Shaping a minibinder for a dehydratase surface

How does a small protein hold a surface that mixes a strand's edge, greasy side chains and charged groups? The strand needs backbone hydrogen bonds, the greasy parts need matching shapes, and the charges need polar partners or water. That is the problem posed by this site on 3-hydroxyacyl-ACP dehydratase from Reichenbachiella. All structures here are computed, and whether a mutation helps, harms or leaves binding alone is likewise a calculation, with nothing measured.

Target: MNNFHDLITFGDLRREEDEYVVPLTIDATHDVFDGHFPQHPVLPGVVTMEVLRRALELATQQKLRLSTAANIKFLGMIDPRATPEMVMRFSVTDSDDGLKVKASLRAAGDDSIVFKQQATFHVY

Starting binder, 68 residues: EKIVAKIEDINGNVYELTKEELKSLADILQGFPPKVKLSKKLKKFLKENGPPYLKLSLGNVDDSFFDQ

Predicted structure:
């Protein structure tokens, strides 16, 4: 996914109990929103999946690839002008089948959940 | 084939993906061209839930790539 690092900026990764927490900011002026959609910018759901994968690489320092997904849900539309600041929360459990991940993406202001994923990732 | 992934979009559409379909999706997310022809189901998912620049990331493929 070209231009991802121009679209999403990660803040400081931290631990809260058994979760990683990473704040992020969406660049509402990014060219992707010219086509998605004129006058009505919406972050595409597929981008939230890539946000998680990159957040996992930040936390684990490993190259990771989605392997299975028990559940992926796009729960809310993400308007980058209204909610540019978001928080990805995720837990990682190392197993024989790879890294087991439970994650949510939330708006920073009201903590509303817009994306959830329960999946396994493999190192490659 | 065995289903290894389940995705529900904001409109309640459910996409259950085989291992091969999920491998293709993972390649596309990382900016690699898919190694096999995409299923109708995966093409629909990407058209409805993917960004316009995802098409450009696939090596400058045009809209016909998603219509195959």
């Amino acid at each position: 996914m070209n231009n991802f690092h121009d679209l999403i900026t990660f803040g400081d990764l931290r631990r809260e109990e058994d979760e990683y927490v990473v704040p992020l900011t969406i660049d509402a002026t990014h060219d992707v929103f010219d086509g998605h959609f004129p006058q009505h910018p919406v972050l595409p759901g597929v981008v939230t999946m890539e946000v998680l994968r990159r957040a996992l690489e930040l936390a684990t320092q490993q190259k990771l690839r989605l392997s299975t997904a028990a559940n992926i849900k796009f729960l809310g539309m993400i308007d980058p002008r209204a909610t540019p600041e978001m928080v990805m929360r995720f837990s990682v459990t190392d197993s024989d089948d790879g890294l087991k991940v439970k994650a949510s993406l939330r708006a920073a202001g009201d903590d509303s959940i817009v994306f959830k994923q329960q999946a396994t990732f493999h190192v490659y | 084939e065995k289903i290894v992934a389940k995705i529900e979009d904001i409109n309640g559409n459910v996409y259950e993906l085989t291992k091969e379909e999920l491998k293709s999706l993972a390649d596309i997310l990382q900016g690699f061209p898919p190694k096999v022809k995409l299923s109708k189901k995966l093409k629909k998912f990407l058209k409805e839930n993917g960004p316009p620049y995802l098409k450009l990331s696939l090596g400058n493929v045009d809209d016909s790539f998603f219509d195959q």

The binder's first strand pairs with the target around A69, I72 and F74. Its first helix runs past target M49 and R65, its second meets V46 and F74, and the following loop reaches V32 and H36. Every mutation is in the binder and is made on the reference, the best design so far.

1. Problem: What do D9H and F45Y do together? Binder D9 grazes target F74, while F45 rests against V46 and F74. Solution: Predicted affinity falls sharply. H9 reaches F74, but Y45 loses it, and binder N49 gives up its backbone hydrogen bonds to target G45 and V46. The added hydroxyl may suit this greasy spot poorly, though either mutation could be responsible.

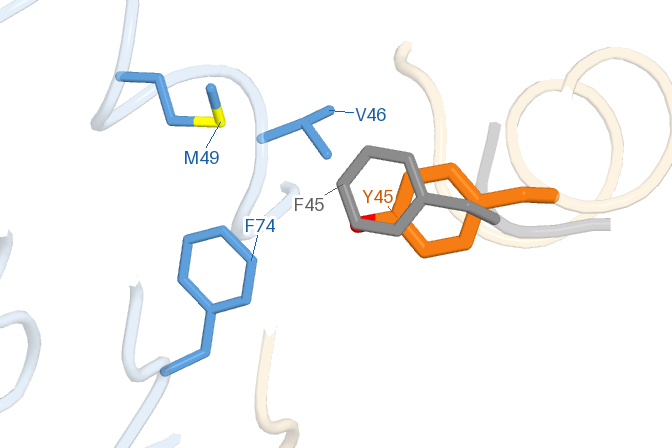
F45Y beside target V46, M49 and F74, with the old side chain gray, the new one orange and target residues blue. Throughout, dashed lines are the polar contacts of just the one model drawn; the discussion ignores those that don't recur across predictions.

2. Problem: How does the binder respond to A5R, K23R, D27E and L54M? A5 touches target A69, K23 and D27 hold target R65 by a backbone hydrogen bond and a salt bridge, and L54 has no lasting partner. Solution: This is expected to be a far weaker binder, with no reliable placement on the target. Arginine may crowd the strand pairing, or the longer glutamate may misalign the salt bridge, but the causes cannot be separated.

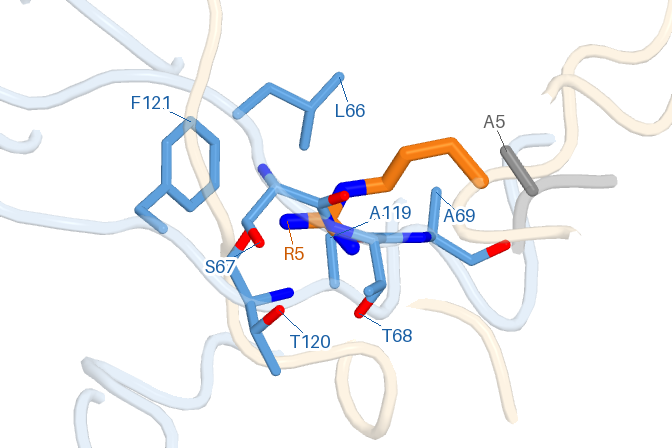
A5R overlaid on the reference pose, near target S67, T68 and A69.

3. Problem: What happens when I7V trims a single carbon from the first strand? Binder I7 lies against target I72 and F74. Solution: Predicted affinity falls. V7 keeps both partners, so the likely cost is a looser fit, with less hydrophobic surface buried between them.

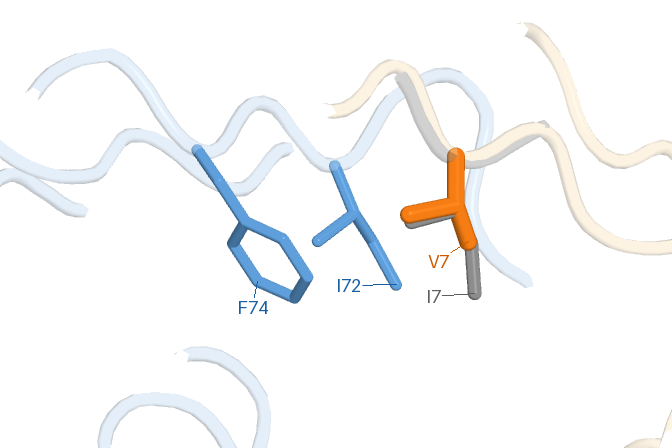
I7V with target I72 and F74.

4. Problem: What about I7Y with I10L? Binder I7 meets target I72 and F74, while I10 bonds to the F74 backbone and covers L75, G76 and M77. Solution: Predicted affinity drops steeply, and the model finds no convincing complex. Tyrosine may be too bulky for the space at position 7, although leucine's different branching at 10 could also contribute.

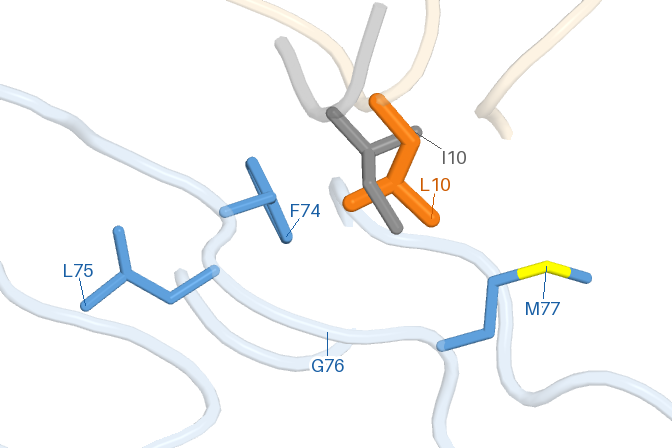
I10L alongside target F74, L75, G76 and M77.

5. Problem: How do A5P, E8D, K23G and L29M combine? Binder A5 touches target A69, E8 makes backbone bonds with I72 and F74, K23 bonds to R65, and L29 sits against V46 and M49. Solution: A much weaker binder is expected, and its position is uncertain. Proline distorts strands, aspartate favors them less than glutamate, and glycine loosens helices, so several mutations could undermine the binder's shape.

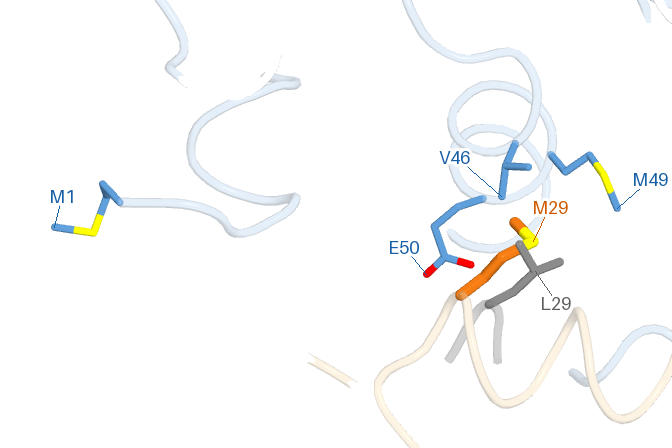
L29M near target V46, M49 and E50.

6. Problem: What follows from N49K and Y53E? Binder N49 makes backbone bonds with target G45 and V46 and touches F74, while Y53 leans on V32. Solution: Predicted affinity falls a long way. K49 has no persistent contact, and E53 lies by target G45 instead of V32. Placing charges beside these largely nonpolar surfaces may displace this part of the binder.

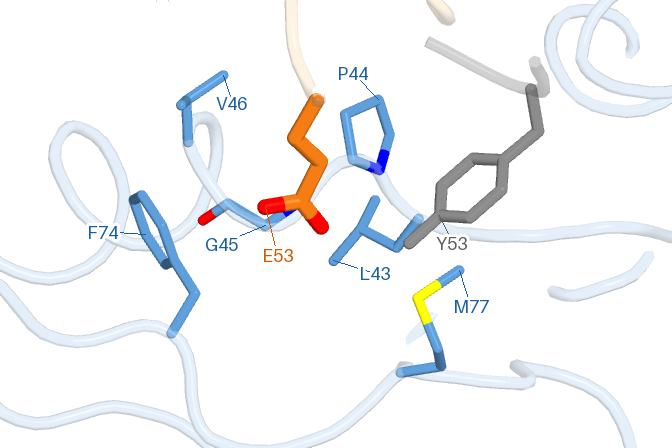
Y53E near target P44, G45 and V46, with the old binder overlaid on the new pose.

7. Problem: How do L29E and L46I fare? Binder L29 contacts target V46 and M49, and binder L46 only brushes V46. Solution: The design is expected to bind far more weakly and lacks a trustworthy pose. Burying a carboxylate against hydrophobic residues, close to the acidic target E50, is a plausible penalty, but L46I is not tested separately.

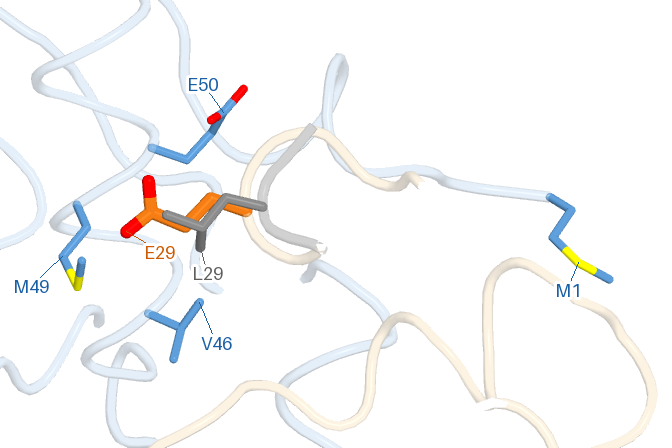
L29E beside target V46, M49 and E50.

8. Problem: What does pairing F45Y with L46I do to the second helix? Binder F45 meets target V46 and F74, and L46 skims V46. Solution: There is a large fall in predicted affinity, with no well-defined complex. Both mutations have appeared in other unfavorable combinations, so either remains suspect. Tyrosine adds a polar group, and isoleucine's branching near the backbone suits helices less well than leucine's shape.

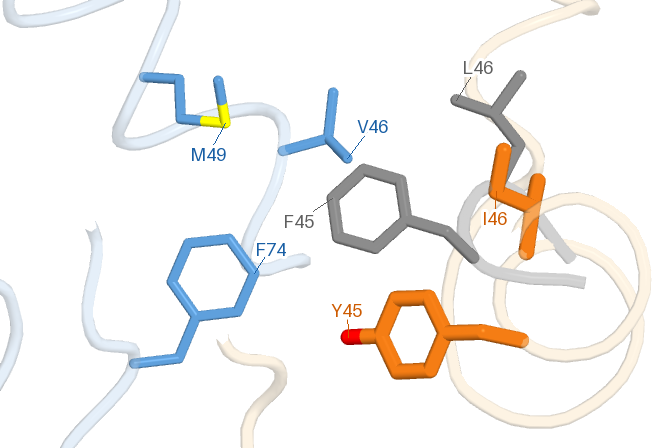
F45Y and L46I overlaid on the reference pose, with target V46, M49 and F74.

9. Problem: What does L29M do alone? Binder L29 nestles against target V46 and M49. Solution: Predicted affinity rises, and this design becomes the reference. M29 keeps M49 and reaches E50, although it lets go of V46. The longer, flexible side chain probably follows this surface better while staying nonpolar. This suggests that the trouble in design 5 comes from its other mutations.

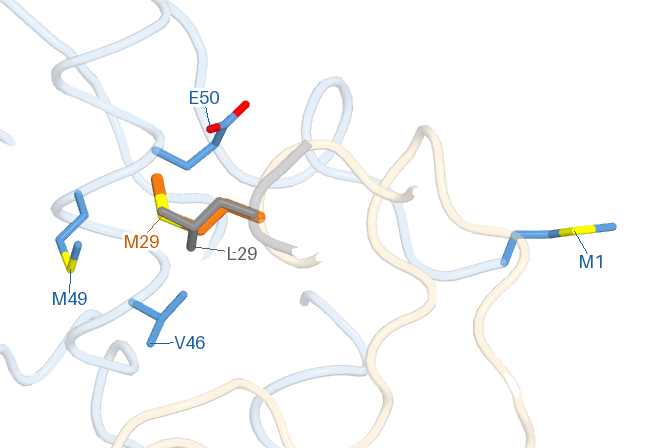
L29M with target V46, M49 and E50.

10. Problem: What is the effect of D9E and P52E? Binder D9 has a glancing contact with target F74, and P52 fits against V32, G35 and H36. Solution: A far weaker binder is predicted, with no dependable placement. Replacing proline removes both a compact contact surface and a restraint on the loop, which may matter more than lengthening the acid at 9.

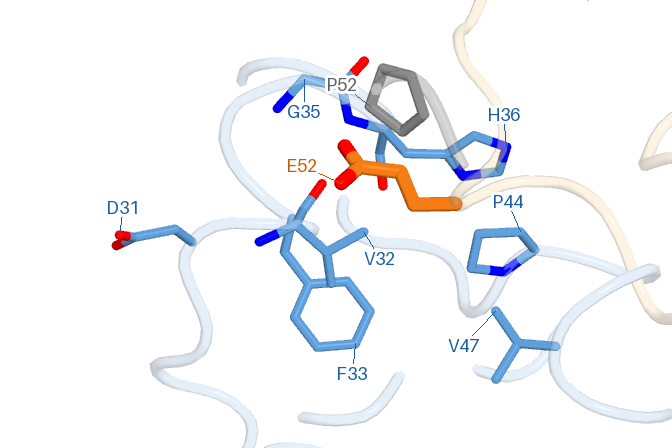
P52E overlaid on the reference pose, near target V32, G35 and H36.

11. Problem: How do A5V, K6R, F32E and Y53M work together? Binder A5 touches target A69, K6 makes backbone bonds with A69 and I72, F32 has no regular partner, and Y53 now just grazes N2. Solution: This is expected to be a stronger binder, and all four mutations enter the reference. V5 adds target T68, M53 spreads across N2, D31 and V32, R6 keeps the backbone bonds, and E32 stays clear. Other contacts shift too, with binder M29 regaining target V46 and N49 leaving F74. A strand-friendly valine and an adaptable methionine are plausible contributors, but neither is isolated.

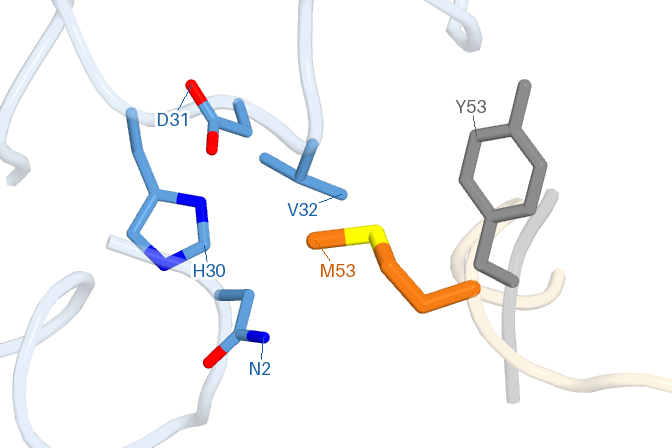
Y53M with target N2, D31 and V32.

12. Problem: What does L54I change? Binder L54 makes no sustained contact with the target. Solution: Predicted affinity falls heavily. I54 is also out of contact, yet binder M29 loses target M49 and Q30 stops resting on Y124, while N49 regains F74. Direct contacts at 54 cannot explain this, so the new branching may alter the binder's own packing.

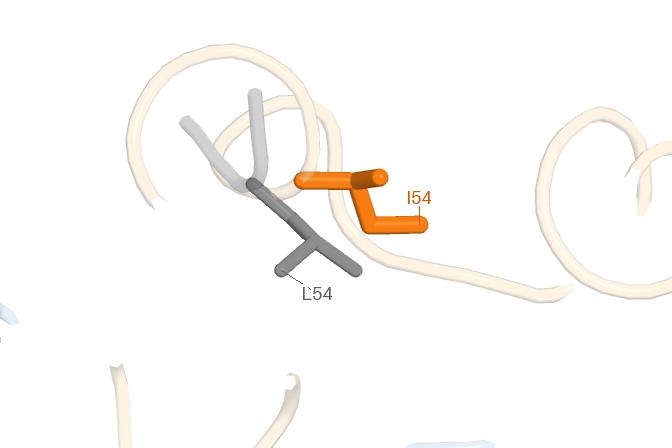
L54I, with no target residue close enough to draw.

13. Problem: What comes of adding lysines through N13K and V36K? Neither original binder residue has a stable partner on the target. Solution: A stronger binder is expected, and the reference takes both mutations. Neither lysine settles against the target, but the binder's tail gains hydrogen bonds, from D67 to target R54 and from Q68 to R53, and N49 returns to F74. The effect appears indirect, and the contacts do not show how the lysines produce it.

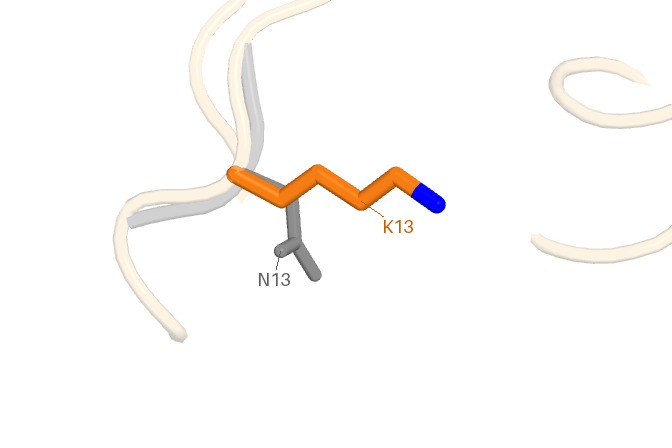
N13K, with no target residue within drawing range.

14. Problem: What happens with F45Y and F65V? Binder F45 contacts target V46 and F74. In the current reference, F65 lies among target N3, F4, L7 and V47 and bonds to the F4 backbone. Solution: Predicted affinity is much lower. V65 loses its hold, and Y45 only skims V46, M49 and F74. Valine is probably too small to replace the ring, though F45Y may share the blame.

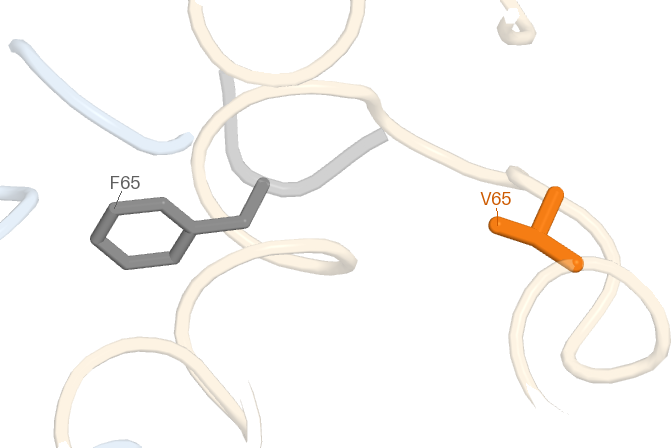
F65V with the old binder overlaid on the new pose and no target residue near enough to draw.

15. Problem: And F65M on its own? Binder F65 occupies the patch formed by target N3, F4, L7 and V47. Solution: This is expected to be a much weaker binder. M65 finds no lasting contact, and the whole pose shifts. Since neither valine nor methionine stays in place, the patch seems to need a broad, rigid ring as well as hydrophobicity.

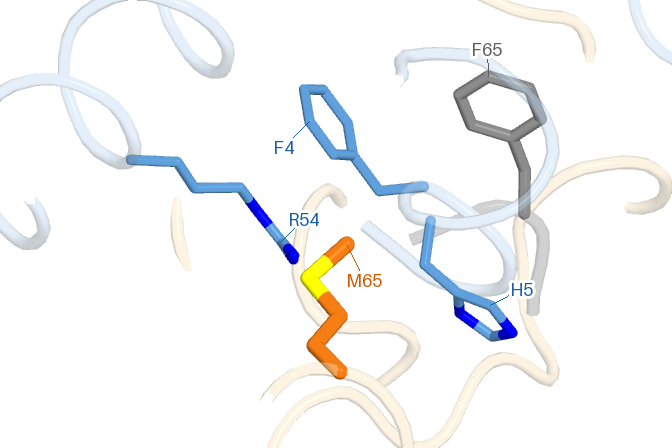
F65M near target F4, H5 and R54, with the old binder overlaid on the new pose.

16. Problem: How do V5Y, R6V, M29L and M53V play out? Binder V5 touches target T68 and A69, and R6 bonds to the A69 and I72 backbone. M29 covers target V46, M49 and E50, and M53 covers N2, D31 and V32. Solution: Predicted affinity plunges, leaving no credible pose. M29L undoes the mutation favored in design 9, while tyrosine may crowd position 5 and valine may fall short at 53.

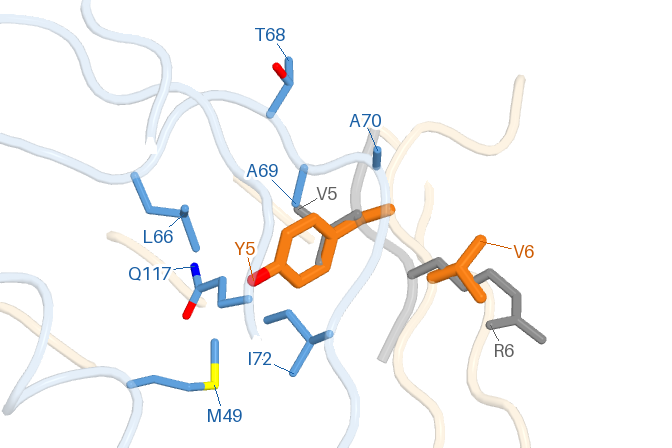
V5Y and R6V near target T68, A69 and I72.

17. Problem: What does the isomer swap L25I do? Binder L25 makes only light contact with target M49. Solution: The expected loss of affinity is large. I25 brushes target V46 instead, binder M53 leaves D31, and Q68 loses its bond to R53. Isoleucine may disturb the first helix or its packing, since the small local contact change explains little.

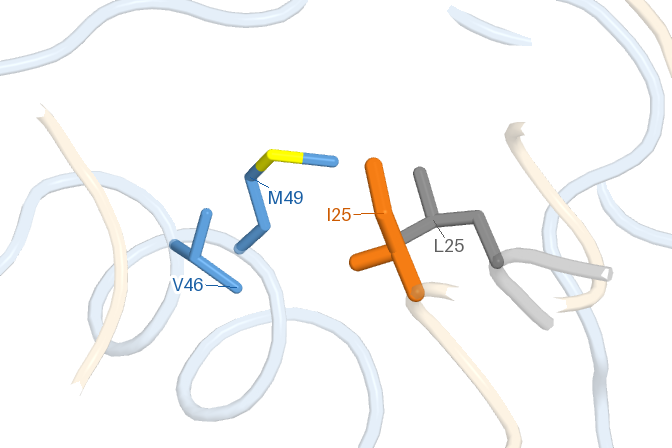
L25I with target V46 and M49.

18. Problem: What results from F45S, G50D, P51W and P52T? Binder F45 meets target V46 and F74, and P52 meets V32, G35 and H36. G50 and P51 lightly touch the area around target P44. Solution: A far weaker binder is expected, with no settled position. Serine removes a hydrophobic ring, and replacing the glycine and both prolines probably reshapes the loop, but no single mutation can be blamed.

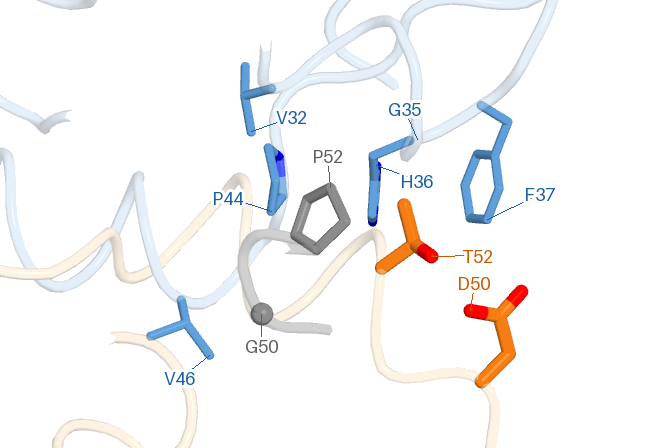
P52T and G50D overlaid on the reference pose, near target G35, H36 and P44.

The best overall is design 13, which carries A5V, K6R, N13K, L29M, F32E, V36K and Y53M. It is expected to be a far stronger binder than the start, and its interface is modelled with confidence.

Final binder: EKIVVRIEDINGKVYELTKEELKSLADIMQGEPPKKKLSKKLKKFLKENGPPMLKLSLGNVDDSFFDQ

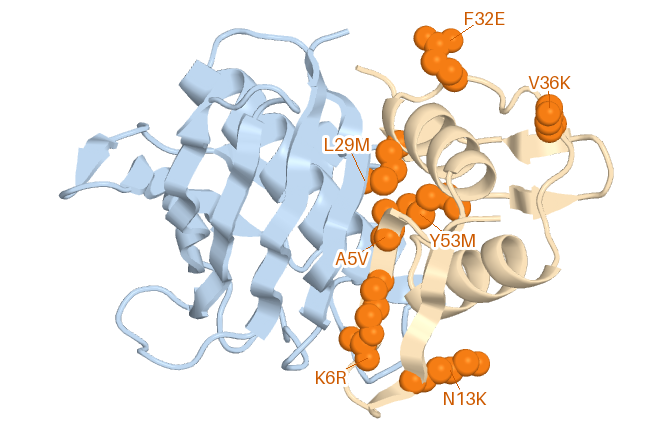
The final complex, with the target pale blue, the binder pale orange and side chains that differ from the start as orange spheres.

What does this target want? The predictions favor an intact strand through binder positions 4 to 10, making backbone bonds with target A69, I72 and F74. Around it they favor closely fitted hydrophobic groups. The clearest evidence is for isoleucine at 7 against target I72 and F74, methionine at 29 against M49 and E50, and phenylalanine at 65 against F4, L7 and V47.

Evidence from combined mutations also supports binder V5, F45, N49, P52 and M53. Polar contacts complete the modelled interface: binder D27 and Q30 engage target R65, Q30 also reaches Y124, and the tail bonds to R53 and R54.

The predictions argue against shrinking binder I7, replacing the F65 ring, or swapping leucine for isoleucine at 25 or 54, even though those two positions have little or no target contact. More tentatively, they disfavor tyrosine at 45, proline in the pairing strand, and new charges at 29, 49, 52 or 53.